# Mutational analysis of a minibinder against an X8 domain-containing protein

The target is an X8 domain-containing protein from Pentapetalae.

Target sequence: MPIRIMLLLLLMSIIPPKSAGEFEQWCIADEQTPDDELQAAMDWACGSGGADCGMIQANRACYFPNTMTNHASYAFNDYFQKLKHKGGSCNFRGAAIITELDPSYNNCRYEFIP

Starting binder sequence: MDPYLRILEEILERDPELRRDFEEMVAAKGTREFNLKDDRFVRNLKAYMRRHGIPKSIFYEVVDRLNALLSQ

Backbone model:
């Protein structure tokens, strides 16, 4: 492999971070993603990804609306908030997007962890 | 050499706009803008591969390897 991608990544490690402050961002499902891809990404996030997916179970605050998009959004954000400073990302193989609008609704609270 | 990262590099040489998206994402590491630019790059890479008939399984492998490098 040409080392050009590796060189760019190595240069990231020596470039000082910009002085921008942390801003409130949440990671939610991209509504255009097919349900089978959302299911696979959510299964990973809830399982080995370490997200706490208890709130999207039946009779819990984030269950309704009962759609793959809604459940995946909660799982993606729980993963992202816990892991974003430890290498976790919001790309989920193209299944997720970043929003700067708080996606919480009714009793379903989406955490933001600074 | 990782063959999936070689595929990515060939794509970036052929598509200047996707290369720009990649370079902007790398330059934004450690800033608020990184996650937005990472999402944009991955979506645009997916669209590129779909347009060019590259199987989804290859897209997944490329993204997984790139994510591993970016997490270092």
């Amino acid at each position: 492999m040409p080392i050009r991608i590796m060189l760019l990544l190595l240069l990231m490690s020596i470039i000082p971070p910009k002085s921008a402050g942390e801003f409130e961002q949440w990671c939610i499902a991209d509504e255009q993603t097919p349900d089978d891809e959302l299911q696979a990404a959510m299964d990973w996030a809830c399982g080995s990804g370490g997200a706490d997916c208890g709130m999207i179970q039946a009779n819990r605050a984030c269950y309704f609306p009962n759609t793959m998009t809604n459940h995946a959004s909660y799982a993606f954000n729980d993963y992202f908030q816990k892991l974003k400073h430890k290498g976790g990302s919001c790309n989920f193989r193209g299944a997720a997007i970043i929003t700067e609008l708080d996606p919480s609704y009714n009793n379903c609270r989406y955490e933001f962890i600074p | 050499m990782d063959p999936y990262l070689r595929i990515l590099e060939e794509i970036l040489e052929r598509d200047p706009e996707l290369r720009r998206d990649f370079e902007e994402m790398v330059a934004a590491k450690g800033t608020r803008e990184f996650n937005l630019k990472d999402d944009r790059f991955v979506r645009n890479l997916k669209a590129y591969m779909r347009r060019h008939g590259i199987p989804k399984s290859i897209f997944y492998e490329v993204v997984d390897r790139l994510n591993a490098l970016l997490s270092q």

None of these binders has been made or assayed, and all structures and binding effects are computed predictions.

## Glu9→Arg and Arg32→Pro

Should Glu9→Arg and Arg32→Pro be adopted in the binder, the target is predicted to be held more weakly. In the starting design, which is the first baseline, Glu9 of helix 1 rests against target Ile5. The binder's loop residue Arg32 lies against target Phe23, forms a backbone hydrogen bond with target Gln25 and pairs with target Glu100.

The candidate has no reliable bound model. Proline lacks both a positive charge and a backbone NH, which could explain the loss, but the charge reversal at position 9 may also contribute. Neither mutation is kept.

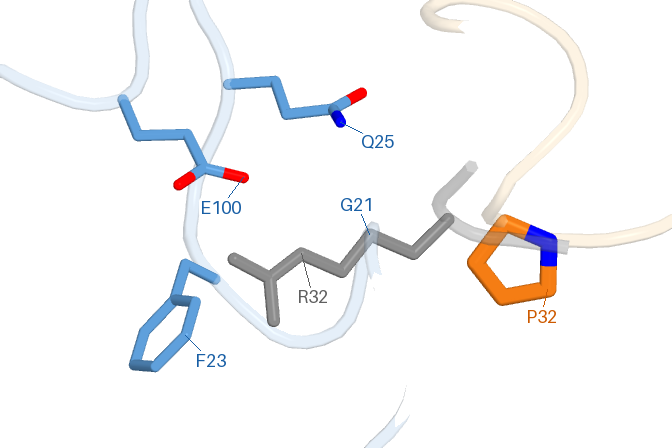
Arg32→Pro near target Phe23, Gln25 and Glu100, with the old side chain in gray, the new one in orange and target residues in blue. These views use one predicted model apiece and draw its polar contacts as dashes; some don't hold up in repeat predictions, and the text doesn't count them.

## Leu8→Phe and Asn35→Leu

Combining Leu8→Phe with Asn35→Leu yields a binder expected to grip the target less firmly than the baseline. Binder Leu8, in helix 1, touches target Ile5, while Asn35, in helix 3, meets target Phe80 and Ile98. Although both replacements are hydrophobic, like these partners, the candidate cannot be placed with confidence and the cause remains unresolved. The baseline stands.

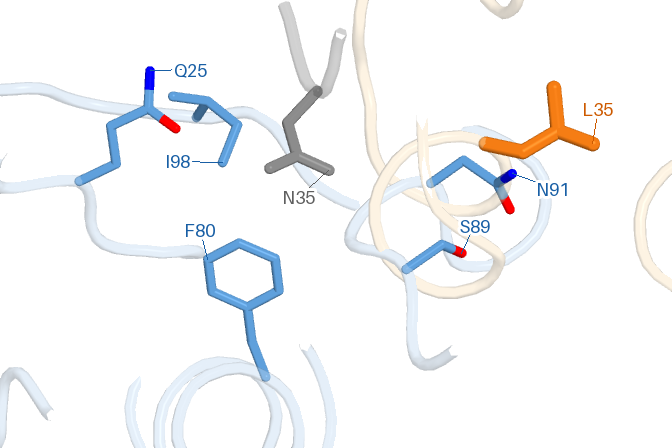
Asn35→Leu, superimposed on the baseline pose, near target Gln25, Phe80 and Ile98.

## Leu36→Met

Assessed with Leu36→Met, the binder is predicted to outperform the baseline. In helix 3, leucine sits against target Ile98, whereas methionine only grazes it. The gains lie nearby: binder Asp39 adds a hydrogen bond to the backbone of target Asn91, and binder Arg43 contacts target Gly94 and bonds to the backbone of Ala96. The more flexible methionine may let the helix settle against the target. This candidate becomes the baseline.

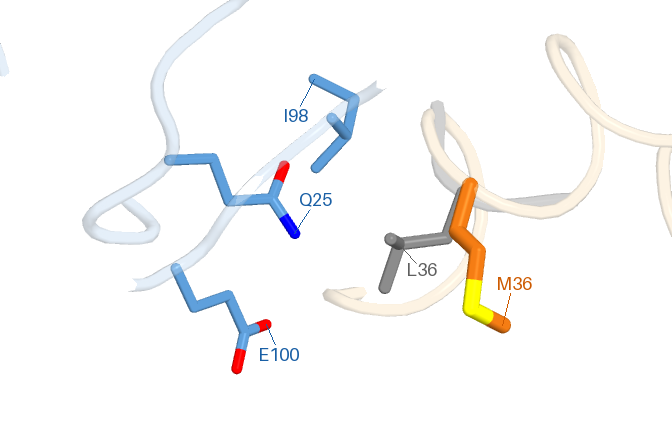
Leu36→Met beside target Gln25, Ile98 and Glu100.

## Asp39→Asn

With Asp39→Asn, the modelled complex seems more tightly bound. Binder Asp39, in helix 3, touches target Cys90 and Ile97 and hydrogen-bonds to the backbone of Asn91 and Ile98. Asparagine keeps the Ile97 contact and bonds to the target backbone at Cys90, Ala96 and Ile98. Meanwhile, binder Arg43 exchanges its contacts with target Gly94 and Ala96 for a salt bridge to target Asp30.

A carboxylate can only accept hydrogen bonds, whereas an amide also donates them. Asparagine therefore probably suits the target's backbone carbonyl and NH groups better, and avoids burying a charge. The mutation is carried forward.

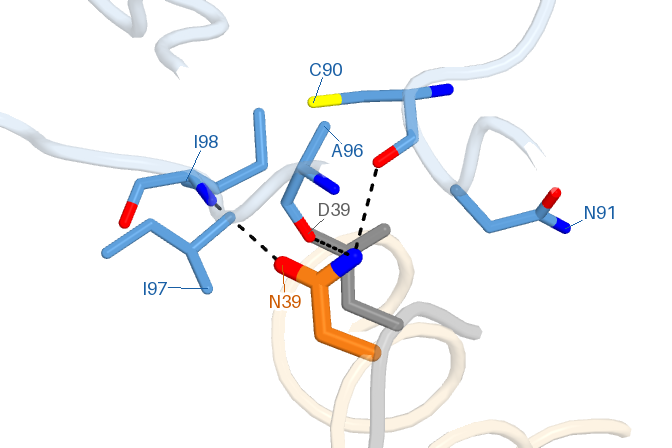
Asp39→Asn among target Cys90, Asn91, Ala96, Ile97 and Ile98.

## Asp38→Asn

Asp38→Asn seems to diminish predicted affinity sharply. Binder Asp38, also in helix 3, lies against target Asn91 and hydrogen-bonds to it. No dependable pose emerges with asparagine. Because the side chains are similar in size, the charge or accepting ability of the carboxylate probably matters here. Asp38 is retained.

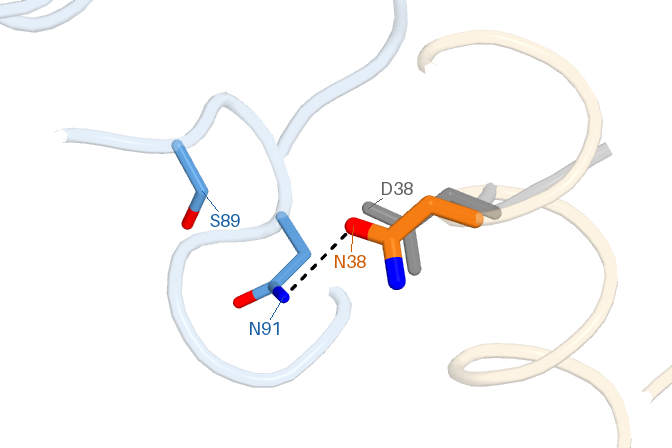
Asp38→Asn beside target Ser89 and Asn91.

## Asn35→Ile and Leu70→Asn

Should Asn35→Ile and Leu70→Asn be adopted, the target is expected to be held far more weakly. Binder Asn35 now hydrogen-bonds to target Gln25; isoleucine loses that bond but still meets Phe80 and Ile98. In helix 4, binder Leu70 has no persistent partner in this baseline, whereas Asn70 reaches target Met12.

The binder also shifts. Its helix 2 gains contacts with target Arg4, Leu8 and Leu9, but its Arg32 loses the bonds to target Gln25 and Glu100, and its Asp38 no longer nestles against target Asn91. This exchange may account for the decline, although the candidate cannot show which mutation causes it. The baseline is unchanged.

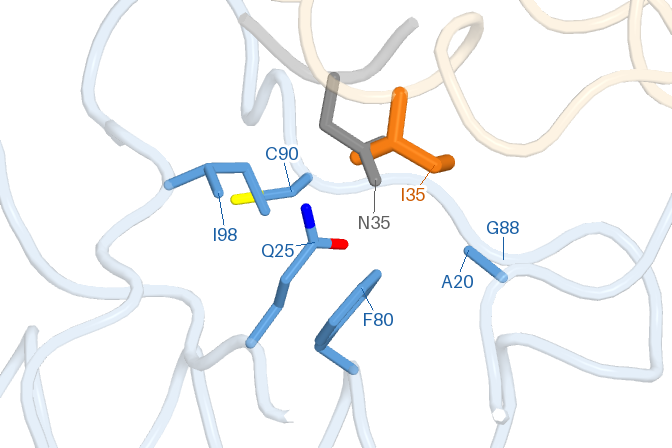
Asn35→Ile near target Gln25, Phe80 and Ile98.

## Asn35→His and Ser71→Ala

Assessed with Asn35→His and Ser71→Ala, the binder surpasses the baseline in predicted binding. Histidine stays against target Phe80 and Ile98 without the hydrogen bond to Gln25. Alanine, in helix 4, touches target Gly87 as serine does, and binder Arg43 loses its salt bridge to target Asp30.

These contacts do not explain the gain. A flat, polar ring may fit well beside target Phe80, but neither mutation is examined alone. Both enter the baseline.

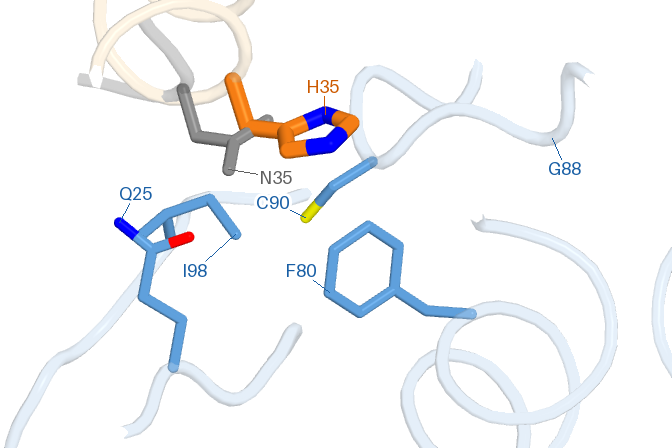
Asn35→His near target Gln25, Phe80 and Ile98.

## Lys56→Gly and Ala71→Gly

With Lys56→Gly and Ala71→Gly, the complex is computed to be much more loosely bound. In the baseline, these helix 4 residues provide a salt bridge to target Glu37 and a contact with target Gly87, respectively. The candidate gives no trustworthy pose. Glycine removes both side chains and tends to destabilize helices, and either effect could be responsible. The pair is discarded.

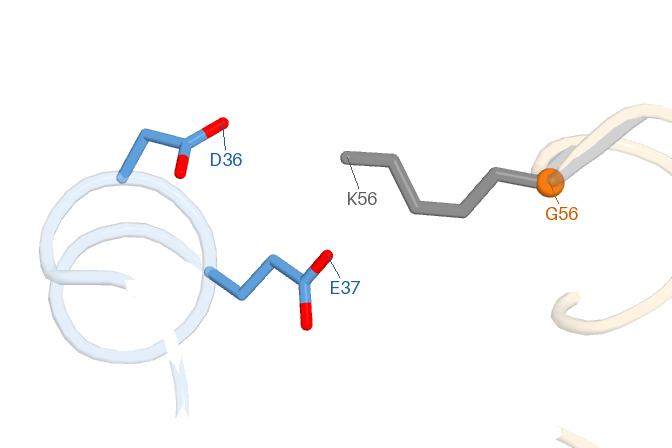
Lys56→Gly, superimposed on the baseline pose, near target Asp36 and Glu37.

## Asp38→His

Asp38→His seems to reduce computed affinity greatly. The aspartate that bonds to target Asn91 is again replaced, and again the binder's placement is uncertain. Since neither a similarly sized amide nor a larger ring substitutes for it, the site appears to need the carboxylate. Asp38 stays.

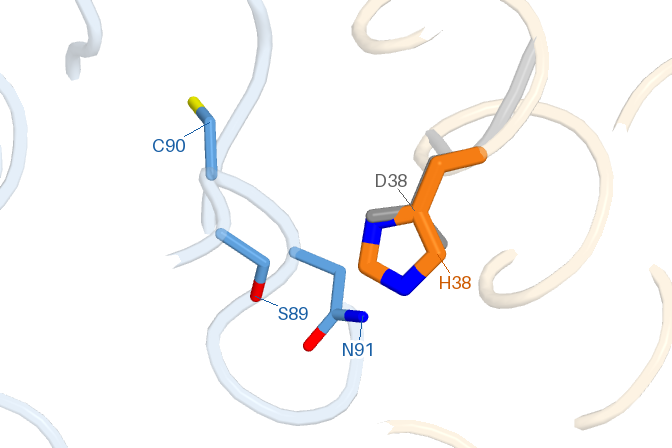
Asp38→His, superimposed on the baseline pose, near target Ser89, Cys90 and Asn91.

## Leu70→Asn

Should Leu70→Asn be adopted alone, the target is predicted to be held more tightly. Asparagine contacts target Met12, where leucine has no stable partner. Binder Glu9, Phe22 and Glu23 also gain contacts with target Pro2, Met12 and Leu8, respectively, suggesting a closer fit around the target's N-terminal segment.

The earlier decline with Asn35→Ile and Leu70→Asn thus probably reflects the isoleucine, although the baselines differ. Asn70 is carried forward.

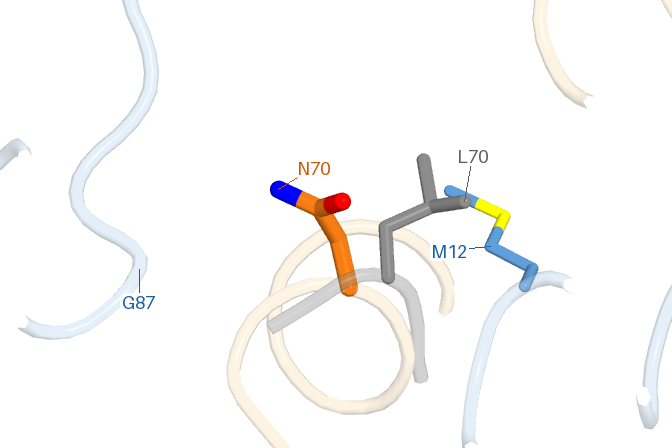
Leu70→Asn near target Met12 and Gly87, with the previous binder superimposed on the new pose.

## Asn67→Asp

Asn67→Asp yields a binder predicted to grip the target far less firmly than the baseline. Either residue at this helix 4 position hydrogen-bonds to target Asn91, but with aspartate, binder Asp38 loses its close packing against that residue. New contacts with target Met6 and Met12 do not compensate. Binder Asp67 and Asp38 share a partner and may repel each other. The mutation is not kept.

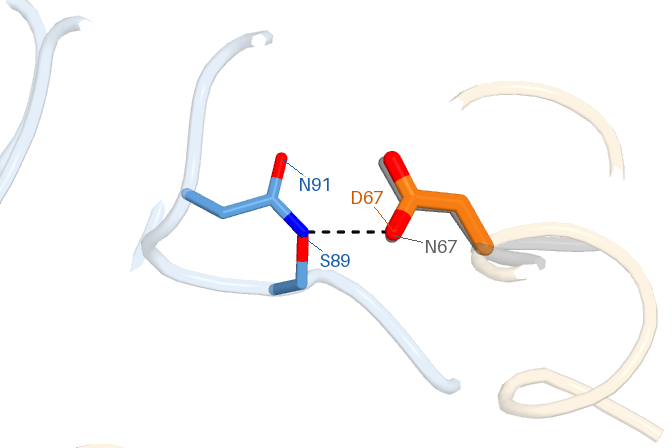
Asn67→Asp beside target Ser89 and Asn91.

## Asp15→Ser and Asn67→Asp

Assessed with Asp15→Ser and Asn67→Asp, the binder falls far below the baseline in predicted binding. Its loop position 15 makes no lasting target contact with either side chain. Asp67 bonds to target Ser89 as well as Asn91, while binder Val26 loses target Leu8. The outcome resembles that of Asn67→Asp alone, suggesting that an extra hydrogen bond does not offset the charge. Both mutations are dropped.

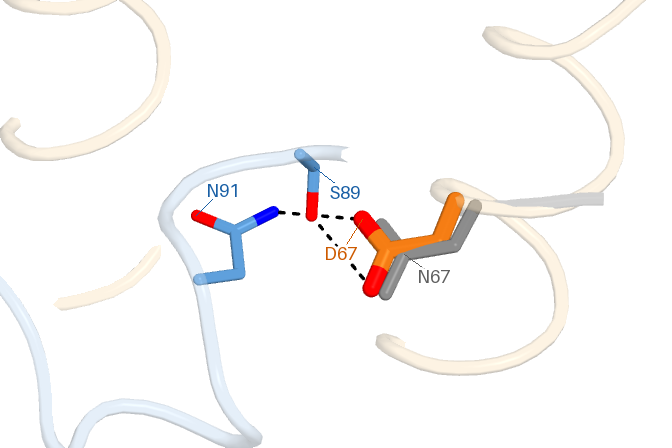
Asn67→Asp in the double mutant, beside target Ser89 and Asn91.

## Asn67→Tyr

With Asn67→Tyr, the modelled complex seems more loosely bound. Tyrosine gives up the bond to target Asn91, instead bonding to target Tyr79 and touching Gly88. Contacts appear with target Met6, Leu9 and Lys84, but binder Arg32 loses its bonds to target Gln25 and Glu100, and binder Glu23 leaves target Leu8. The large ring may displace the binder. Together with the aspartate results, this points to a small, neutral, polar residue here, and Asn67 remains.

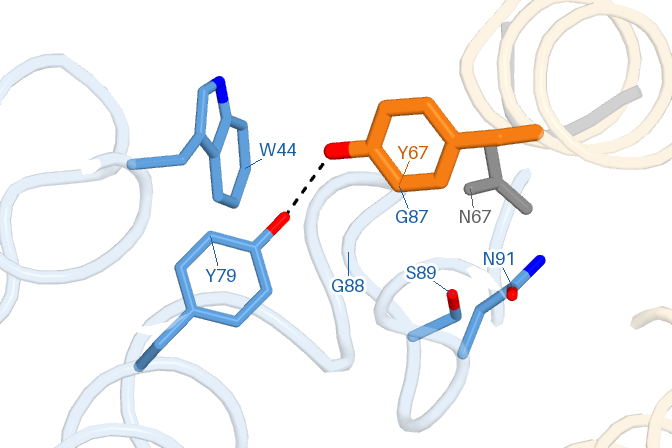
Asn67→Tyr near target Tyr79, Gly88 and Asn91.

## Tyr60→Trp

Tyr60→Trp seems to diminish predicted affinity. Either ring, projecting from helix 4, lies against target Arg93, so the larger one adds no partner. Elsewhere, binder Phe22 loses target Met12. The added bulk may disturb the fit, but the local contacts offer no clear explanation. Tyr60 is retained.

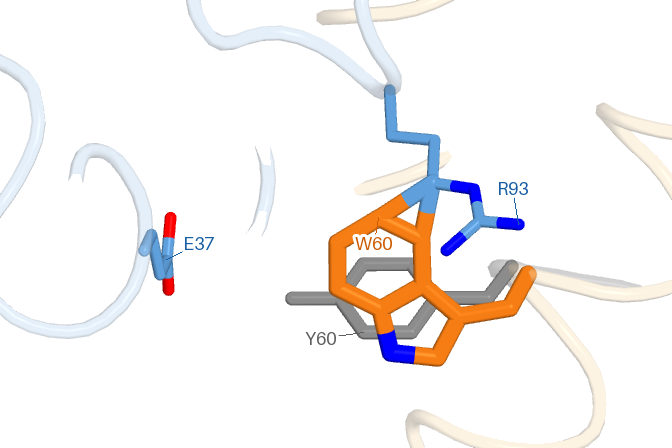
Tyr60→Trp beside target Glu37 and Arg93.

## Glu13→Gln

Should Glu13→Gln be adopted, the target is expected to be held about equally tightly. Binder Glu13, in helix 1, rests on target Pro2, while glutamine only brushes Pro2 and Ile5. The glutamate forms no salt bridge with the target, which may be why its charge is dispensable. The baseline is unchanged.

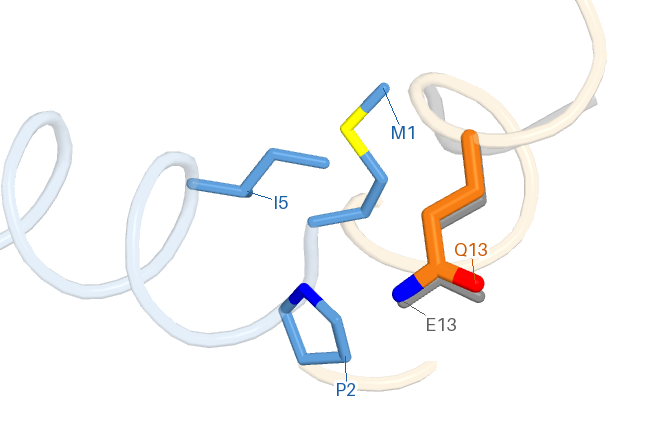
Glu13→Gln near target Met1, Pro2 and Ile5.

## Glu23→Ala

Glu23→Ala yields a binder computed to grip the target less firmly than the baseline. Binder Glu23, in helix 2, forms a salt bridge with target Arg4 and leans on Leu8. Alanine keeps only the Leu8 contact, and binder Phe22 parts from target Met12. The missing charge pair probably contributes to the decline. Glu23 stays.

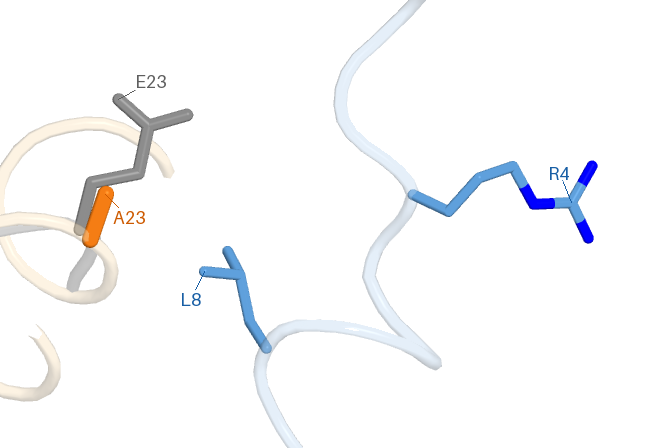
Glu23→Ala beside target Arg4 and Leu8.

## Final design and interface preferences

The best design carries Asn35→His, Leu36→Met, Asp39→Asn, Leu70→Asn and Ser71→Ala. It is predicted to bind far better than the starting design, and its interface is modelled with confidence.

Final binder sequence: MDPYLRILEEILERDPELRRDFEEMVAAKGTREFHMKDNRFVRNLKAYMRRHGIPKSIFYEVVDRLNALNAQ

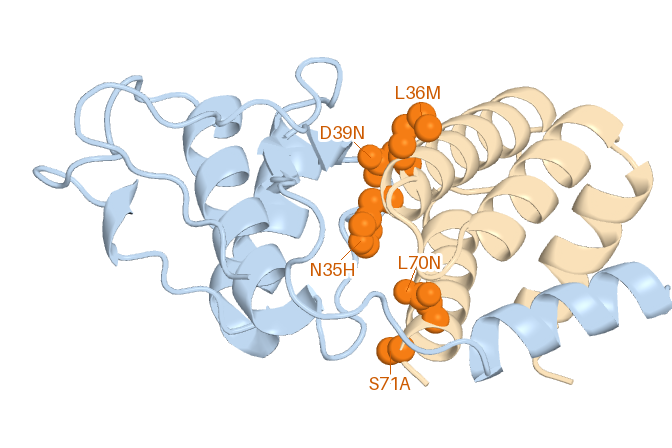
The final complex, with the target in pale blue, the binder in pale orange and side chains that differ from the start as orange spheres.

The predictions favor closely matched polar chemistry around target residues 90 to 98. On the binder, this means an amide at position 39 for the target backbone, and a carboxylate at 38 with a small neutral amide at 67 for target Asn91. Flexible Met36 is preferred to leucine, and His35 against target Phe80 and Ile98 is favored together with Ala71.

Complementary charges flank this region: binder Arg32 pairs with target Glu100, binder Lys46 and Lys56 with target Glu37, and binder Asp64 with target Arg93, which also rests against binder Val42, Phe59, Tyr60 and Val63. Along the target's N-terminal helix, binder Phe22, Met25, Val26 and Leu66 supply hydrophobic cover, binder Asn70 meets target Met12, and binder Glu23 pairs with target Arg4.

The predictions disfavor replacing binder Asp38, putting a negative charge or large ring at 67, enlarging Tyr60 and truncating Glu23. Proline at 32, leucine or isoleucine at 35 and glycines in helix 4 also appear best avoided, although that evidence comes only from paired mutations.